Engineer: How can a small helical binder cover a long, greasy protein surface while also satisfying the charges along its edges? The target is a DNA-binding MarR family transcriptional regulator from Paenibacillus, and the design is a 63-residue minibinder with two helices.

Target sequence: MQANARLLELPALFKCFMKKATQEWKETMEHDLSISQFRMLYALYAEGPGKSADLAELLGVTPGAVTGLADRLMQKRYVTRTRDGQDRRVALLAITDEGREFVEGVKNRQQDALETIFDRLDDEDIEHLCRIFTLLLDRPQQASQANARAANRGGRHTLNRE

Starting binder sequence: SFRFSSSSLRLFKLLFSLSKPFFPPELREAEEEGDEEEVEEIEELLDFPEVLVEIFEDELRNQ

Analyst: It takes nonpolar side chains that fit closely, bordered by complementary polar ones. All the structures and binding effects here are computed, and none is measured.

Engineer: What does L11P+E54W do, with one substitution in each helix?

Analyst: Predicted affinity decreases, and no reliable bound structure emerges. The binder's Leu11 normally nestles among target Phe118, Ile126, Leu129, Cys130 and Phe133, while Glu54 touches target Tyr42. Proline may disrupt the first helix, though the tryptophan could also contribute.

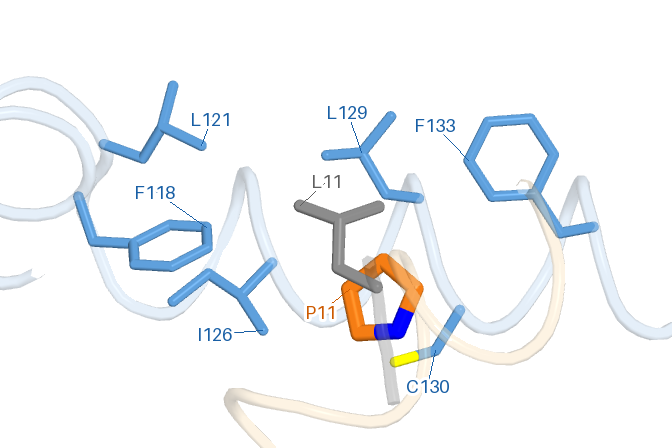
L11P near target Phe118, Ile126 and Phe133, with the old side chain gray, the new one orange and target residues blue. Throughout, dashed lines are the polar contacts of just the one model drawn; some don't hold up in repeat predictions, and the text doesn't count them.

Engineer: And E59R, late in the second helix?

Analyst: It is predicted to destabilize the complex, leaving the binder's placement uncertain. Glu59 forms a salt bridge with target Lys107, so arginine probably replaces attraction with repulsion.

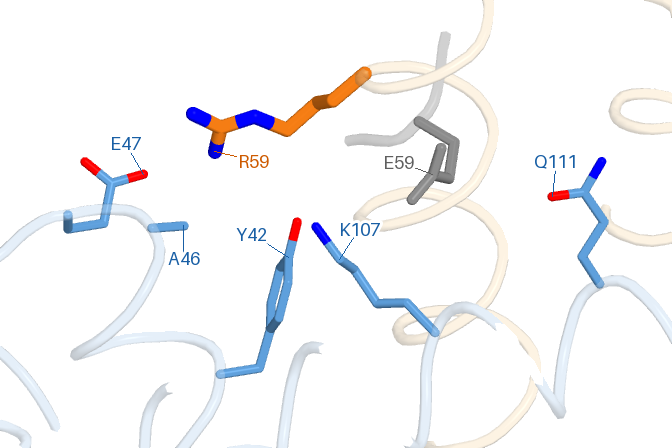
E59R beside target Tyr42, Lys107 and Gln111.

Engineer: What about L11E+F12I+E41R?

Analyst: Predicted affinity decreases, with no dependable binding geometry. Glutamate puts charge into Leu11's oily pocket, and isoleucine removes the ring that meets target Phe17, Met18, Leu114 and Phe118. Either could be costly. The binder's Glu41 has no consistent partner to lose.

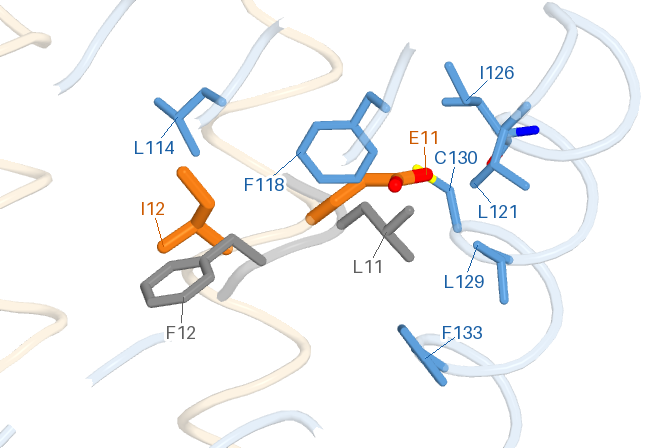
L11E and F12I with target Leu114, Phe118, Ile126 and Phe133.

Engineer: How does F4R+F48Y fare?

Analyst: This mutant is predicted to stabilize the complex greatly and becomes the baseline. Phe4 lies against target Gln111, Leu114 and Glu115, whereas Arg4 hydrogen-bonds to the backbone of target Phe118 and Leu121 and takes over binder Arg3's salt bridge to Asp123. In the second helix, Tyr48 keeps target Thr22 and Trp25 and adds Lys26 and Ile35. Both changes plausibly help, but their shares are unknown.

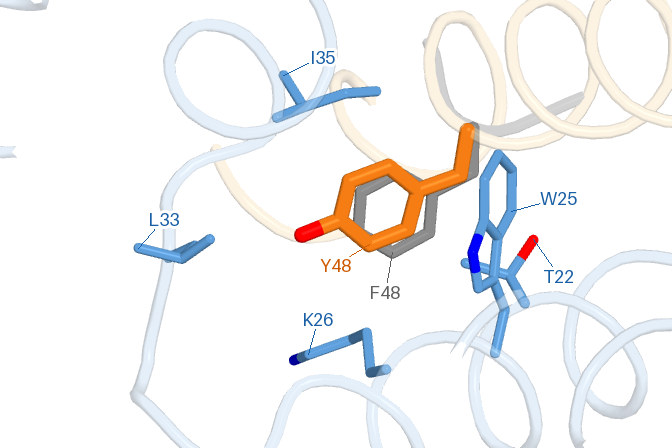
F48Y among target Thr22, Trp25, Lys26 and Ile35.

Engineer: Is there room for L45F in the second helix?

Analyst: Predicted affinity decreases. The ring keeps target Thr22 but trades Lys19 for Met18, and the binder's Phe12 loses target Phe17 and Leu114. The rigid bulk may shift the surrounding fit.

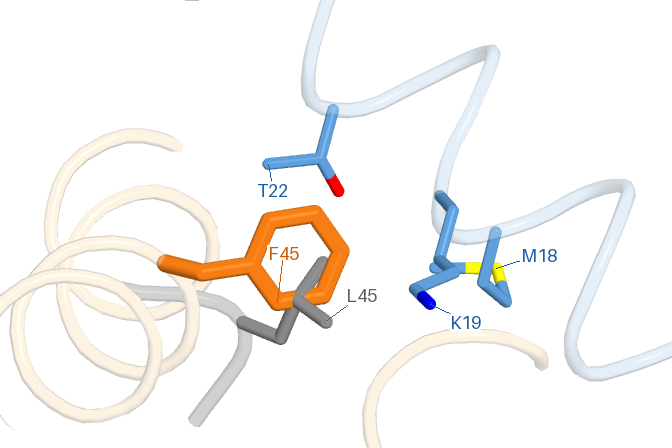
L45F beside target Met18, Lys19 and Thr22.

Engineer: What happens with L11N+E44K?

Analyst: Predicted affinity decreases sharply, and the bound arrangement is unresolved. Asparagine brings a polar amide to Leu11's hydrophobic pocket, while lysine reverses the charge that pairs Glu44 with target Lys26. Both are plausible penalties.

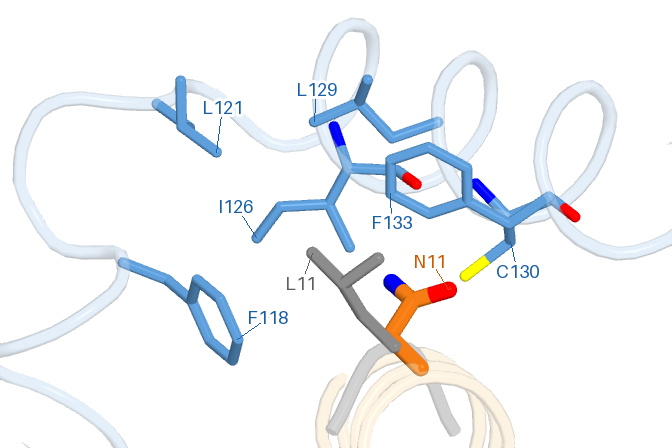
L11N, laid onto the earlier design's pose, near target Phe118, Ile126 and Phe133.

Engineer: And R4E+F22L+Y48F?

Analyst: The combination is predicted to destabilize the complex severely, without a trustworthy structure. Glu4 would likely repel target Asp123 and cannot donate arginine's hydrogen bonds. The binder also gives up Phe22's ring against target Pro11 and Lys15, plus Tyr48's hydroxyl, so the cause is not isolated.

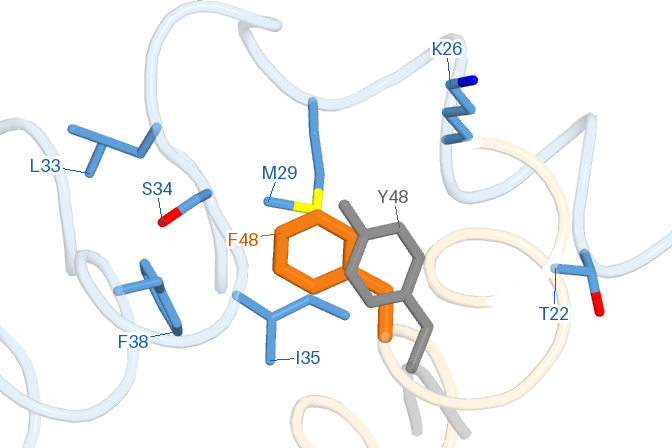
Y48F near target Thr22, Lys26, Met29 and Ile35.

Engineer: What does F56W do in the second helix?

Analyst: Predicted affinity increases, making this the baseline. Phe56 touches target Gln110, Gln111 and Leu114, yet Trp56 retains only Leu114. A salt bridge appears between binder Glu41 and target Lys19, but the local contacts do not explain the gain.

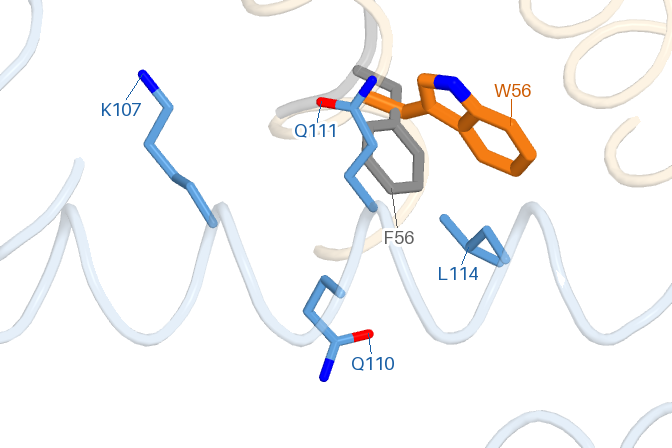
F56W with target Gln110, Gln111 and Leu114.

Engineer: What about L52F, one turn earlier?

Analyst: Predicted affinity is essentially unchanged, so leucine stays. Phenylalanine keeps target Gln110 and Leu114 and adds Trp25, suggesting space for a ring but little reward.

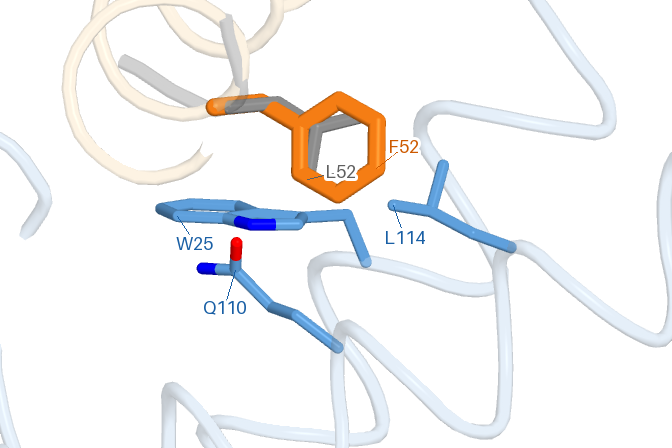
L52F beside target Trp25, Gln110 and Leu114.

Engineer: And P49F?

Analyst: It is predicted to destabilize the complex. Pro49 touches target Met18 and Thr22, while phenylalanine keeps only Met18. Although binder Trp56 gains contacts, Glu44 and Asp58 lose some, so proline may help position the second helix.

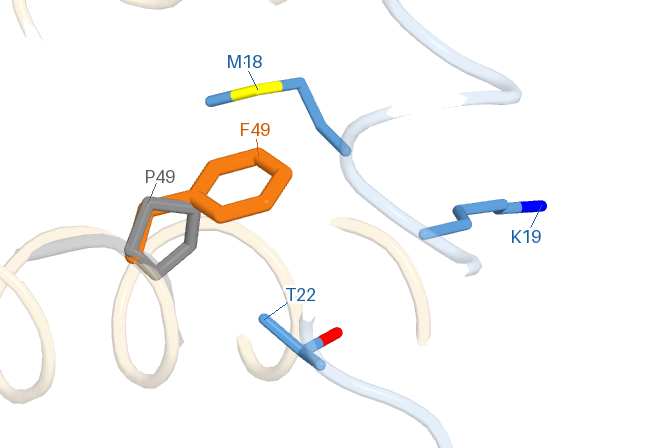
P49F near target Met18, Lys19 and Thr22.

Engineer: How does L11F+I55T compare?

Analyst: Predicted affinity decreases steeply, and the binder finds no convincing placement. Phenylalanine may crowd Leu11's pocket, while threonine shrinks the nonpolar surface that Ile55 offers target Trp25, Phe38, Tyr42 and Lys107.

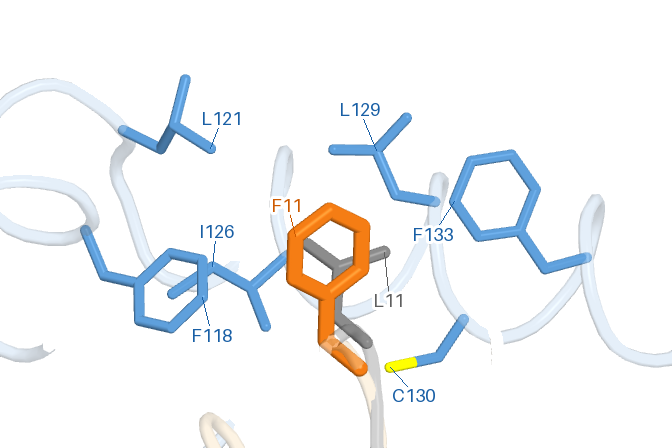
L11F among target Phe118, Ile126, Leu129 and Phe133.

Engineer: What comes of L18F+L52F+E54V?

Analyst: A large destabilization is predicted. The binder's Phe18 adds target Leu136 to Phe14, Phe133 and Leu137, and Phe52 reaches further, but Val54 only grazes target Tyr42. Meanwhile, binder Leu11 and Phe12 lose hydrophobic partners. Since L52F alone is neutral, the other substitutions or their combination with it seem responsible.

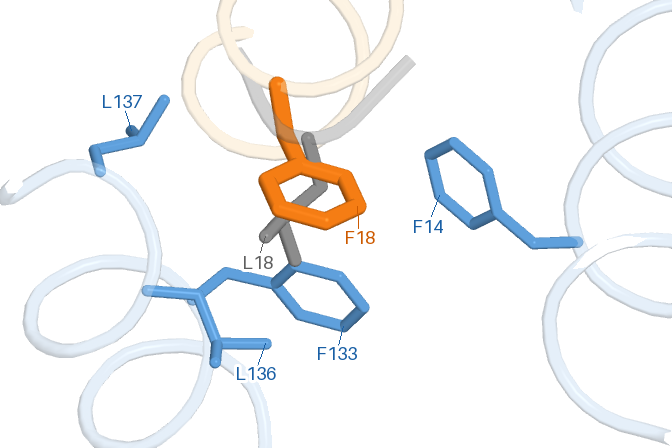
L18F with target Phe14, Phe133, Leu136 and Leu137.

Engineer: And L14V+E59P?

Analyst: Predicted affinity decreases greatly, with the binding mode left in doubt. Valine shortens the first-helix side chain touching target Cys130 and Phe133. Proline removes the salt bridge to target Lys107 and may distort the second helix.

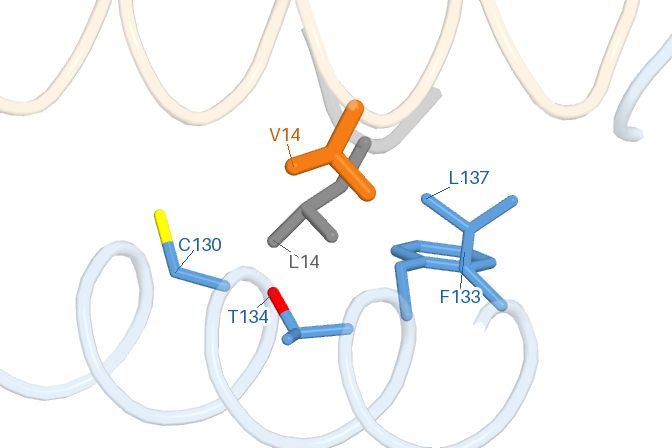
L14V beside target Cys130, Phe133 and Leu137.

Engineer: What about L14N+F23Y+E44P?

Analyst: This mutant is predicted to destabilize the complex strongly, and its docking is unreliable. Asparagine makes Leu14's greasy contact polar, tyrosine adds a hydroxyl near target Lys15, and proline removes the salt bridge to target Lys26. Their effects cannot be separated.

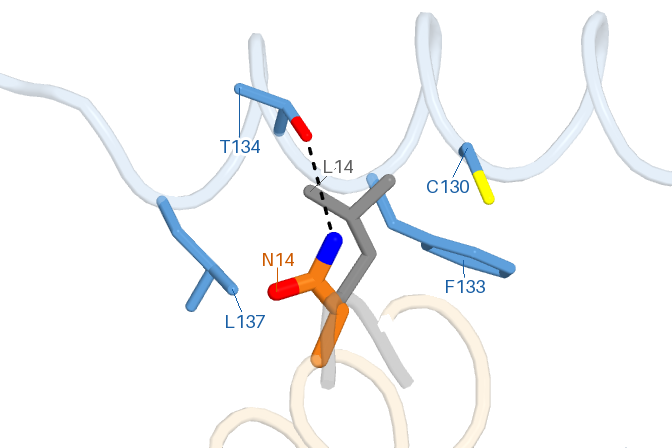
L14N near target Cys130, Phe133 and Thr134.

Engineer: What does F12L do by itself?

Analyst: Predicted affinity decreases sharply. Leucine leaves target Phe17, Met18 and Phe118 for Trp25 and Leu114, and binder Tyr48 and Pro49 lose contacts too. New salt bridges from binder Glu38 do not compensate, suggesting that the aromatic ring anchors the interface.

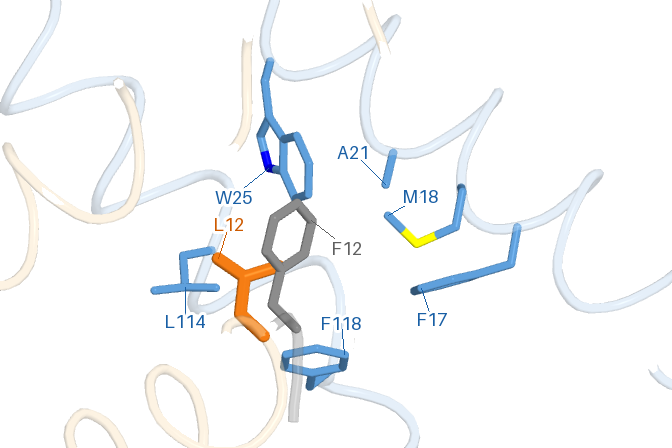
F12L among target Phe17, Met18, Trp25, Leu114 and Phe118.

Engineer: And L14I+L18A+F23M, all in the first helix?

Analyst: Together they are predicted to destabilize the complex. Ile14 preserves target Cys130 and Phe133, but Ala18 loses Phe133, and Met23 lets go of target Lys15. Reduced coverage may account for the decline.

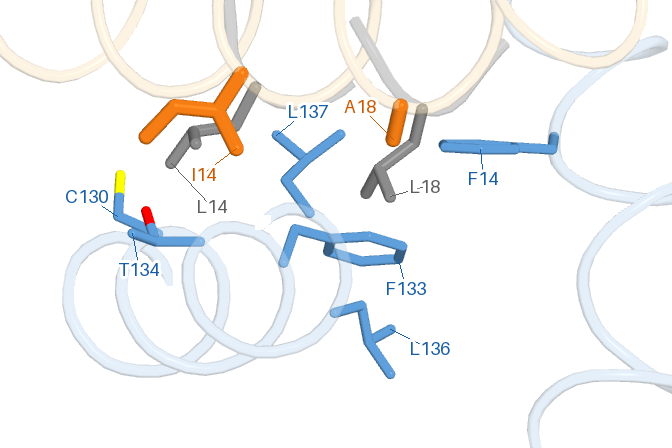
L14I and L18A with target Phe14, Cys130, Phe133 and Leu137.

Engineer: How about L15I+E44D+L45M?

Analyst: Predicted affinity increases, and all three enter the baseline. Ile15 adds target Met18 to Phe14, Phe17, Phe118 and Phe133. The shorter Asp44 keeps the Lys26 salt bridge without sitting close to target Glu30, perhaps easing repulsion. Flexible Met45 keeps target Lys19 and trades Thr22 for Lys15 and Met18. Binder Glu38 and Glu40 gain salt bridges too, so no single substitution earns the credit.

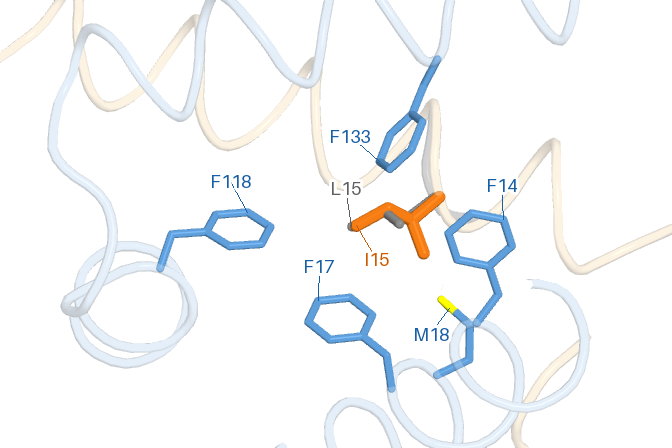
L15I among target Phe14, Phe17, Met18, Phe118 and Phe133.

Engineer: What happens with L18M+E50S+I55T?

Analyst: Predicted affinity decreases substantially. Met18 of the binder trades target Phe133 for Leu136, and Ser50 only brushes target Arg39. Thr55 hydrogen-bonds to target Gln110 but loses Phe38 and Lys107, while binder Trp56 loses its hydrogen bond to Gln110's backbone. The new polar contacts may be poor compensation for lost hydrophobic ones.

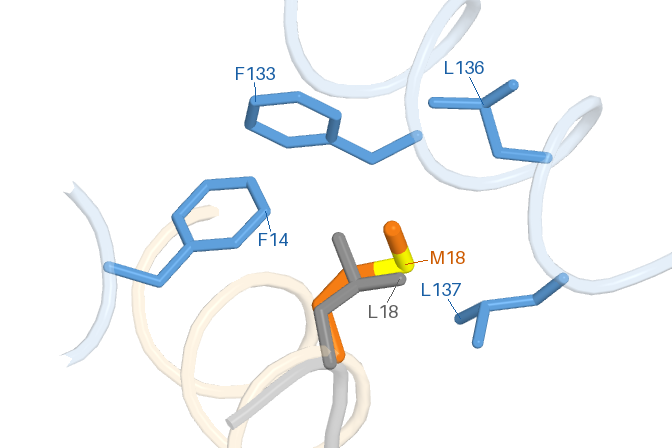
L18M beside target Phe14, Phe133, Leu136 and Leu137.

Engineer: Which design comes out best overall?

Analyst: The one carrying F4R+L15I+E44D+L45M+F48Y+F56W. Its interface is confidently modelled, and its predicted affinity is far above that of the starting design.

Final binder sequence: SFRRSSSSLRLFKLIFSLSKPFFPPELREAEEEGDEEEVEEIEDMLDYPEVLVEIWEDELRNQ

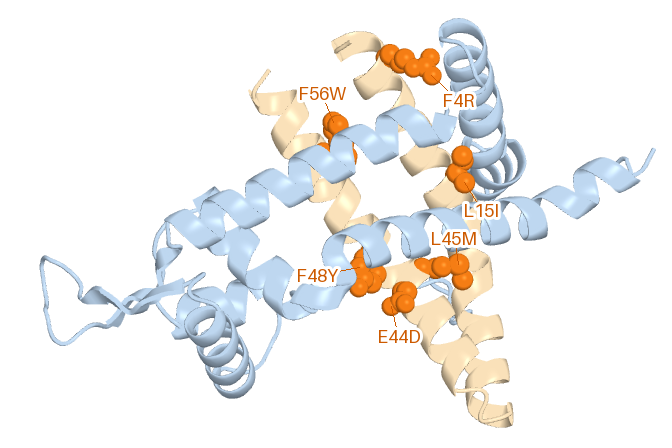
The final complex, with the target pale blue, the binder pale orange and side chains that differ from the start as orange spheres.

Engineer: So what does this target want from a binder?

Analyst: The predictions favor a closely fitted hydrophobic face on the first helix. Binder Leu11, Phe12, Leu14, Ile15 and Leu18 cover a patch built around target Phe14, Phe17, Phe118 and Phe133. The evidence for the ring at position 12 is direct. Every mutant replacing Leu11 or Leu18 also lowers predicted affinity, though each carries other substitutions.

On the second helix, they favor Pro49, a nonpolar Ile55 and tryptophan at 56, with Tyr48 and Met45 supported as parts of combinations. Around the edges, they favor matched charges: binder Arg4 by target Asp123, and acids at binder positions 44 and 59 facing target Lys26 and Lys107.

They argue against reversing those charges, putting polar groups on the hydrophobic face or adding prolines within the helices. Extra bulk needs caution too, since phenylalanine lowers predicted affinity at binder positions 45 and 49 and brings no gain at 52.